The target is a nuclear transport factor 2 family protein from Bacillota.

Target sequence: MTAIEKYVEAMENKDYAGLANLFSPDGIINDYCTNSAAQNEYHIYGREAINMFFRNKFGFRKYSILDGEVVNSTQAEFIANFGGYNIMAIATVREVTEDGLIKRLTVRPK

Starting binder: NPFDGLSKEQKEELIEILSDLVFYLVKFRRVVHENKGNKKIEKALEIGKKIMEIAFEIMELLQQ

Structure prediction before any mutation:
């Protein structure tokens, strides 16, 4: 499975630990698809932070993705659902390490 | 469960507060990325991680 396929699978399963382990220890997510009154975007630095961020979203924020579709080797489309509010999103693997871990991934509104 | 005396609405409000705290502590790690190698800042990261783990534990009790 490609990195983007594994990303979609972990997101669909709400597997925040497996999701975080797809990233290098210094891996980064830039998320521009937020539904947060506190901020318009998240810049998440490090595997541990990714683990905590998604543990929080999946466990306590009614967050899920719907209709995940891998559209090429580095990109997937999905619906980010915030408990009834939807954002159409594109995730892009921007950089991988030599051993195939994600070093940077962006999520943008479609 | 120490939170059984709270209403559903009160429990949901506390979860929102604690969940917001987690998001702010995740945001703090950007400052560390910009200050890599500073031992005092790295200690603050470890404290922040412990706070988040405690927050998760409390939120799990609130959902029981």

Every structure here is computed, and every binding outcome is inferred from those models rather than measured.

## Variant 1

Problem: On the binder's first helix, V22 touches target N56, while Y24 has no lasting target contact. What do V22S and Y24W do?

Solution: They are predicted to impair binding. S22 still meets target N56, but binder F23 loses contact with target N56 and K57. Serine may support this nonpolar packing poorly, though W24 could also contribute.

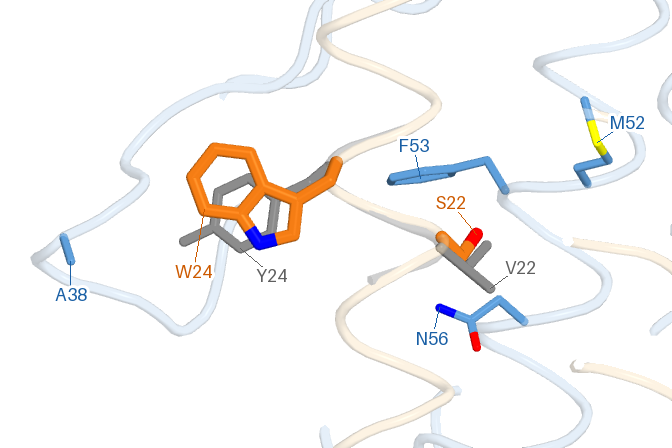
V22S and Y24W, with old side chains gray, new ones orange, and target A38, M52, F53 and N56 blue. Only one of the repeated predictions is pictured each time, with dashes for its possible hydrogen bonds; the text counts only contacts that most of the models share.

## Variant 2

Problem: Binder R29 forms a salt bridge with target E48 and touches target A49. How does R29I fare alongside Y24F, at a position without steady contacts?

Solution: The pair is predicted to be harmless, and the start remains the running best. I29 keeps only target A49, while binder E53 gains a salt bridge to target R55, perhaps offsetting the lost one.

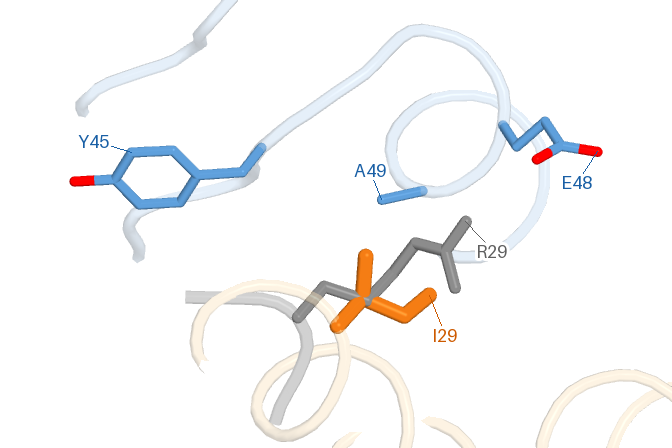
R29I with target Y45, E48 and A49.

## Variant 3

Problem: Binder R30 and H33 both rest against target Y45. What follows from R30Q and H33E?

Solution: The modelled interface improves, and both mutations enter the running best. Both positions still touch target Y45, and Q30 hydrogen-bonds to the backbone of target H43. Binder R29 trades its salt bridge for a hydrogen bond to the backbone of target Y45, and binder E34 also bonds to that tyrosine. This target strand probably suits hydrogen-bonding partners, though neither mutation can take sole credit.

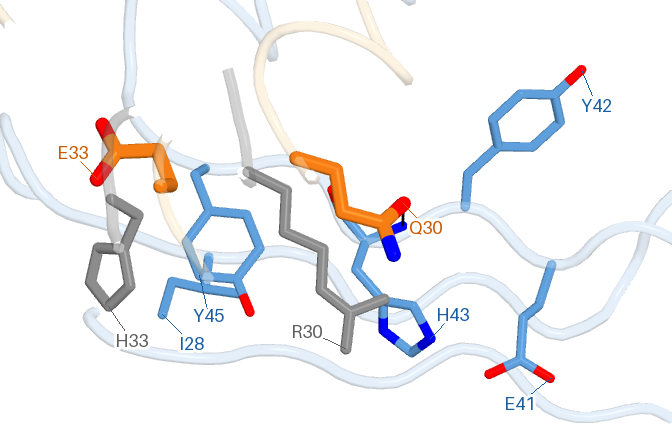
R30Q and H33E with target Y42, H43 and Y45.

## Variant 4

Problem: Binder F23 nestles among target Y42, F53, N56, K57 and R61, and binder E60 pairs with target R55. What happens with F23Y and E60Y?

Solution: This variant is predicted to bind far worse. Y23 loses target K57, and binder E34 leaves target Y45. Y60 touches target F60 and replaces the salt bridge with a hydrogen bond. An awkward hydroxyl at 23 or the lost charge pair could be responsible.

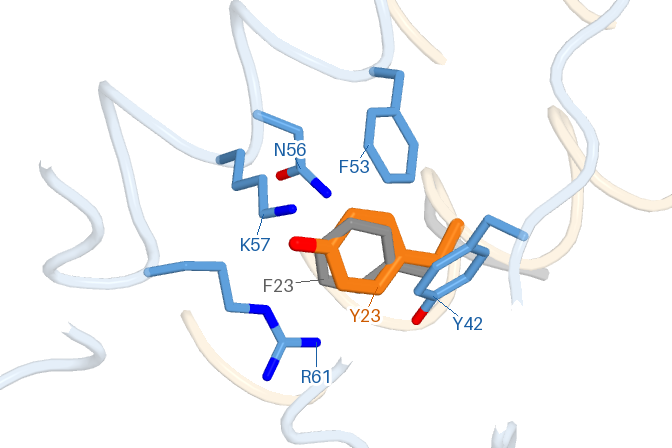
F23Y with target Y42, F53, N56, K57 and R61.

## Variant 5

Problem: Binder I15 contacts target F60, and binder E33 contacts target Y45. What should we expect of I15V with E33Q?

Solution: The change is predicted to be harmful. Both contacts persist, but binder Q63 loses its hydrogen bond to the backbone of target G59. The shorter valine may loosen the fit around this loop, although E33Q cannot be ruled out.

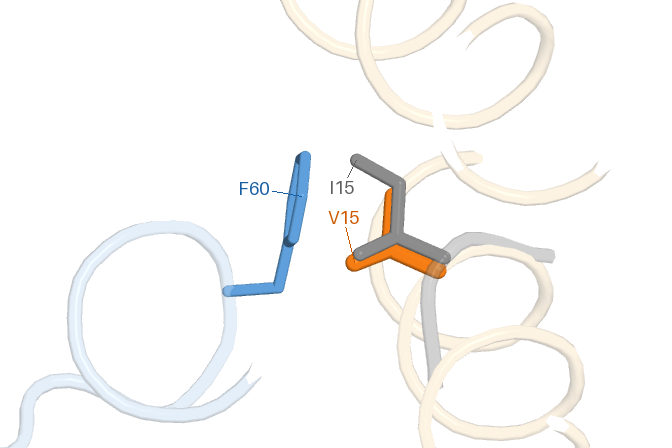
I15V with target F60.

## Variant 6

Problem: Binder R29 touches target A49 and bonds to the backbone of target Y45, which binder E33 also contacts. How do R29S and E33H compare?

Solution: Predicted binding is about the same, so the running best stands. S29 keeps the backbone bond and H33 touches target Y45, though binder E34 lets go of it. A small polar residue apparently can serve at 29.

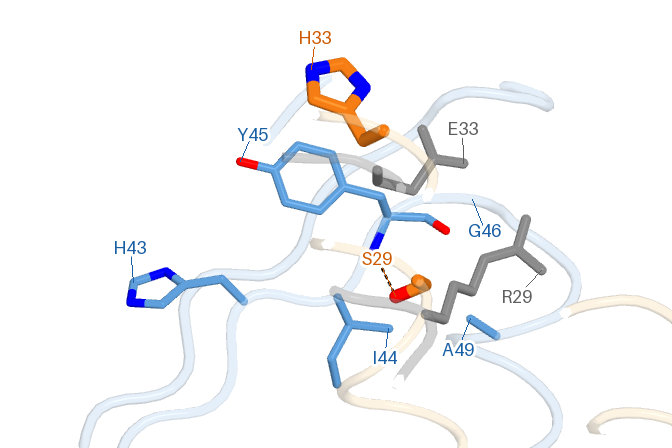
R29S and E33H with target H43, Y45 and A49.

## Variant 7

Problem: Binder Q30 bonds to the backbone of target H43. On the second helix, binder F56 spans target M52, R55, N56 and F60. What comes of Q30M and F56I?

Solution: The modelled interface deteriorates sharply. M30 keeps its packing but loses the hydrogen bond, and I56 reaches only target M52 and R55. Losing either the amide or the broad ring could explain the drop.

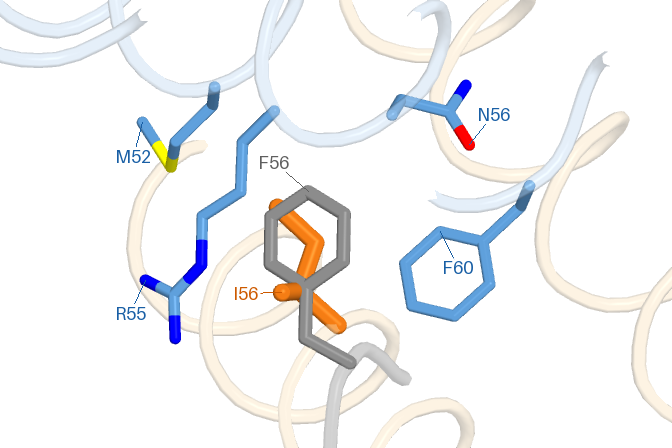
F56I with target M52, R55, N56 and F60.

## Variant 8

Problem: Binder V22 lies against target N56, and binder E60 forms a salt bridge with target R55. Where do V22A and E60H lead?

Solution: They are predicted to impair binding. A22 still touches target N56, while H60 loses the bridge and only grazes target F60. Reduced nonpolar bulk and the missing negative charge are both plausible causes.

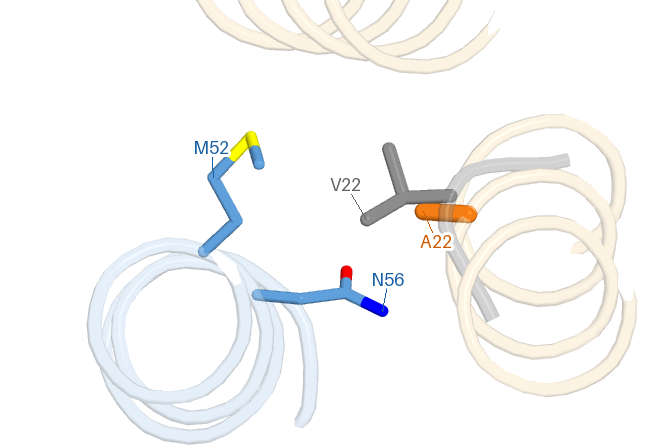
V22A with target M52 and N56.

## Variant 9

Problem: Binder F23 occupies the patch around target Y42 and F53, while binder M52 meets the target's own M52. What do F23Q and M52V do?

Solution: The variant is predicted to bind worse. V52 keeps its partner, but Q23 retains none of the ring's packing and instead hydrogen-bonds to target R61. That polar contact probably cannot replace an aromatic surface, though M52V may contribute.

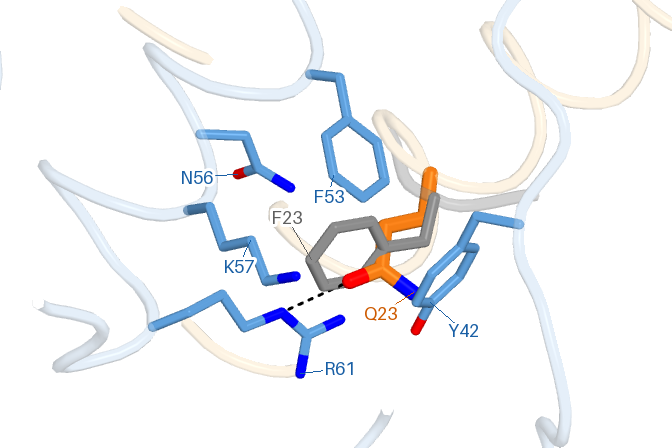
F23Q with target Y42, F53 and R61.

## Variant 10

Problem: Binder V22 touches target N56, and binder E53 touches target M52. How do V22I and E53Y fare?

Solution: Predicted binding hardly changes, and neither mutation is kept. Each new residue retains the old partner. Alongside the serine and alanine variants, this suggests that position 22 suits a branched nonpolar side chain.

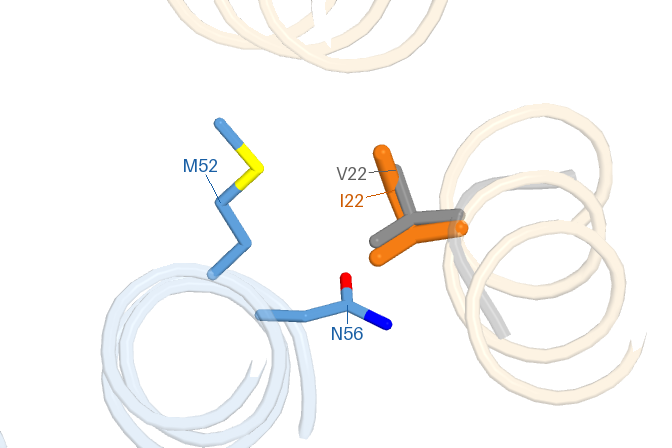
V22I with target M52 and N56.

## Variant 11

Problem: Binder F23 lies against target Y42, F53 and their neighbours, and binder Q30 bonds to target H43. What is the effect of F23N with Q30E?

Solution: Together they are predicted to be very harmful. N23 touches target Y42 and bonds to target N56, but loses its other partners. E30 preserves the glutamine's contacts, while binder E34 leaves target Y45. The missing ring is a likely cause, though the added charge may matter too.

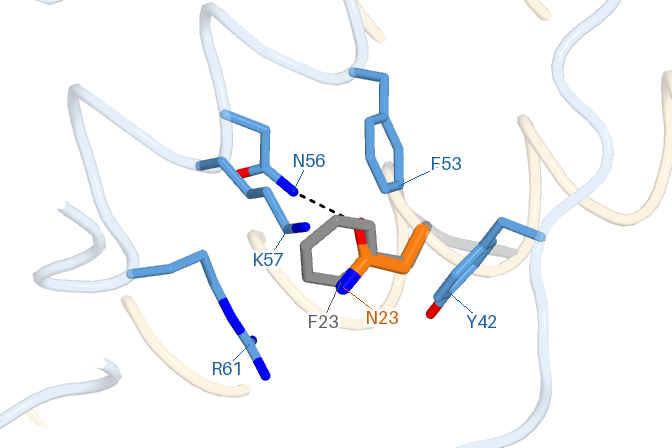
F23N with target Y42, F53 and N56.

## Variant 12

Problem: Again binder F23 begins in the target's aromatic patch, with binder Q30 against target H43 and Y45. What about F23E and Q30R?

Solution: The modelled interface deteriorates. E23 hydrogen-bonds to target Y42 and forms a salt bridge with target R61, but leaves target F53, N56 and K57. R30 loses the backbone bond. The new polar contacts seem insufficient to repay these losses.

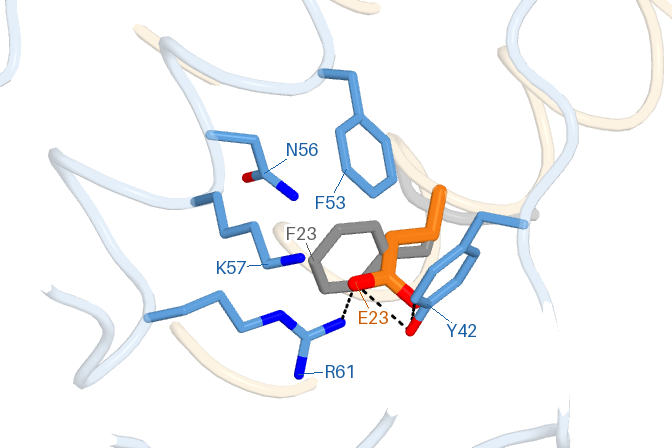
F23E with target Y42, F53 and R61.

## Variant 13

Problem: Binder M59 leans on target F60, and binder F23 on the patch around target F53. What happens when M59Y accompanies F23Q?

Solution: This variant is predicted to bind far worse. Its placement on the target is too uncertain for contacts to explain why. F23Q cost less when paired with M52V, hinting that tyrosine at 59 adds a penalty.

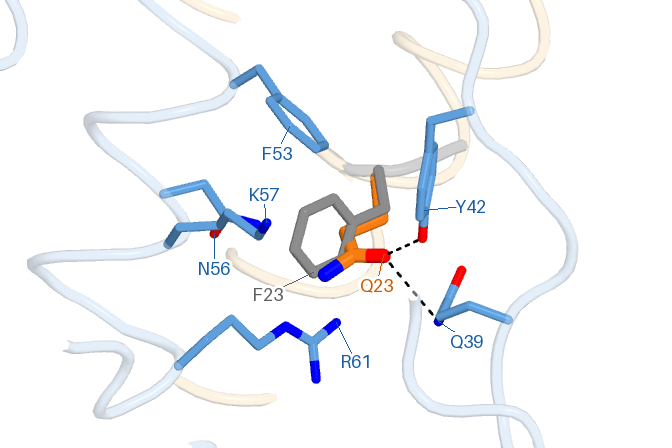
F23Q with target Q39, Y42, F53 and R61.

## Variant 14

Problem: Binder E16 just brushes target R61, while binder F56 covers target M52, R55, N56 and F60. What follows from E16R and F56T?

Solution: The mutations are predicted to impair binding. R16 puts a positive charge near target R61, and T56 loses target M52 and N56. Repulsion and reduced packing may both contribute.

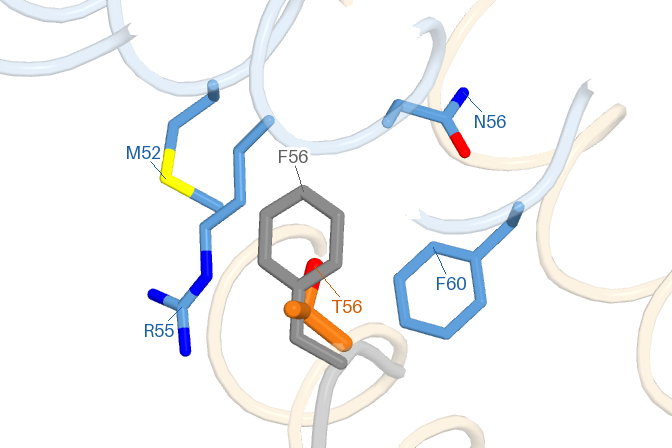
F56T with target M52, R55, N56 and F60.

## Variant 15

Problem: Binder F56 and M59 both contact target F60. How does the design respond to F56W and M59E?

Solution: The modelled interface deteriorates greatly, leaving no reliable arrangement from which to read contacts. Tryptophan might be too bulky, or glutamate poorly suited to a nonpolar neighbour.

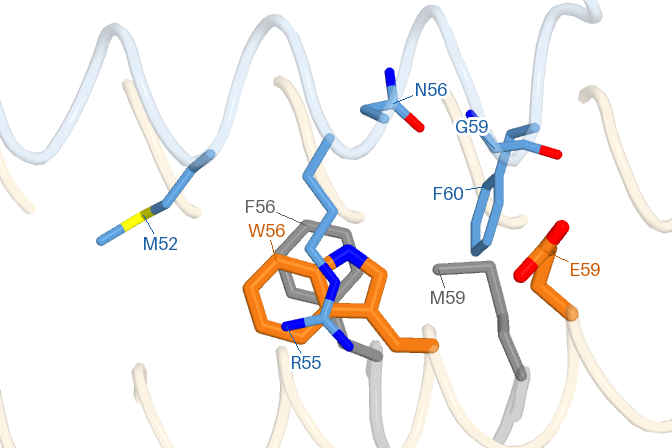
F56W and M59E with target M52, R55, N56, G59 and F60.

## Variant 16

Problem: Binder K49 forms a salt bridge with target E48 and touches target M52. Binder Q63 bonds to the backbone of target G59 and touches target F60. What do K49L and Q63R bring?

Solution: They are predicted to improve binding, and both join the running best. L49 touches only target E48, without a salt bridge, and R63 keeps the glutamine's contacts. Binder E60 loses its bridge to target R55. These contacts do not explain the gain, and neither mutation is tested alone.

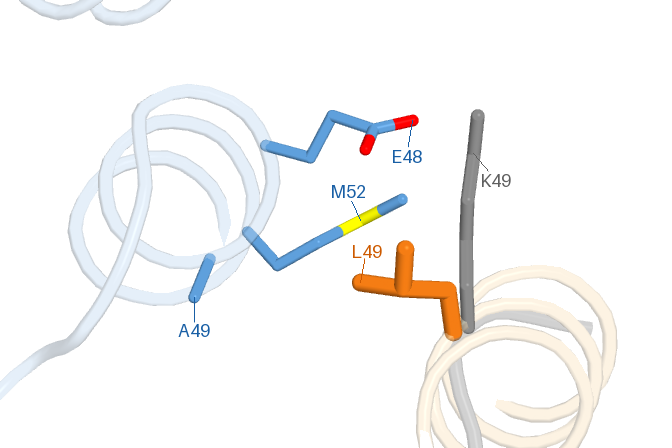
K49L with target E48, A49 and M52.

## What this target wants

The best design overall carries R30Q, H33E, K49L and Q63R. Its interface is confidently modelled, and it is predicted to bind far better than the start.

Final binder: NPFDGLSKEQKEELIEILSDLVFYLVKFRQVVEENKGNKKIEKALEIGLKIMEIAFEIMELLRQ

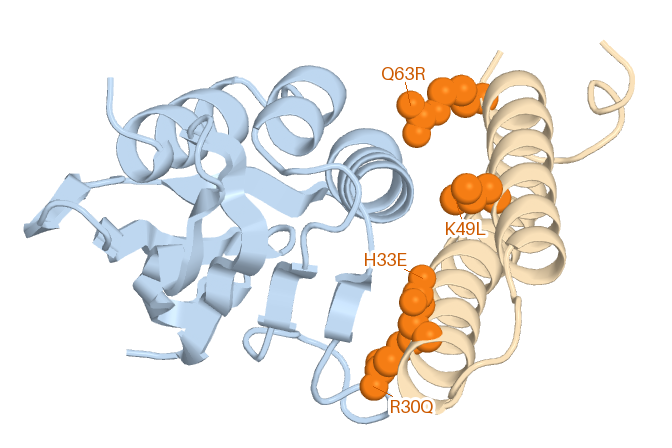
The final complex, with the target pale blue, the binder pale orange and side chains changed from the start as orange spheres.

The predictions favor phenylalanine at binder position 23, against target Y42 and F53, and at 56, between target M52 and F60. Around these rings they favor nonpolar support: isoleucine at 15, valine or isoleucine at 22, and methionine at 59.

Along the target's H43 to Y45 strand, they favor polar partners, with binder Q30 and E33 together, beside R29 and E34. Binder S19 and D20 maintain polar contacts with target R61, though neither is varied. Binder L49 and R63 are favored as a pair, and salt bridges to target E48 appear dispensable.

Because the mutations come in pairs, each single-position preference is an inference. Within that limit, the predictions argue against replacing either phenylalanine, even with another aromatic, shrinking position 15 or 22, or putting tyrosine or glutamate at 59.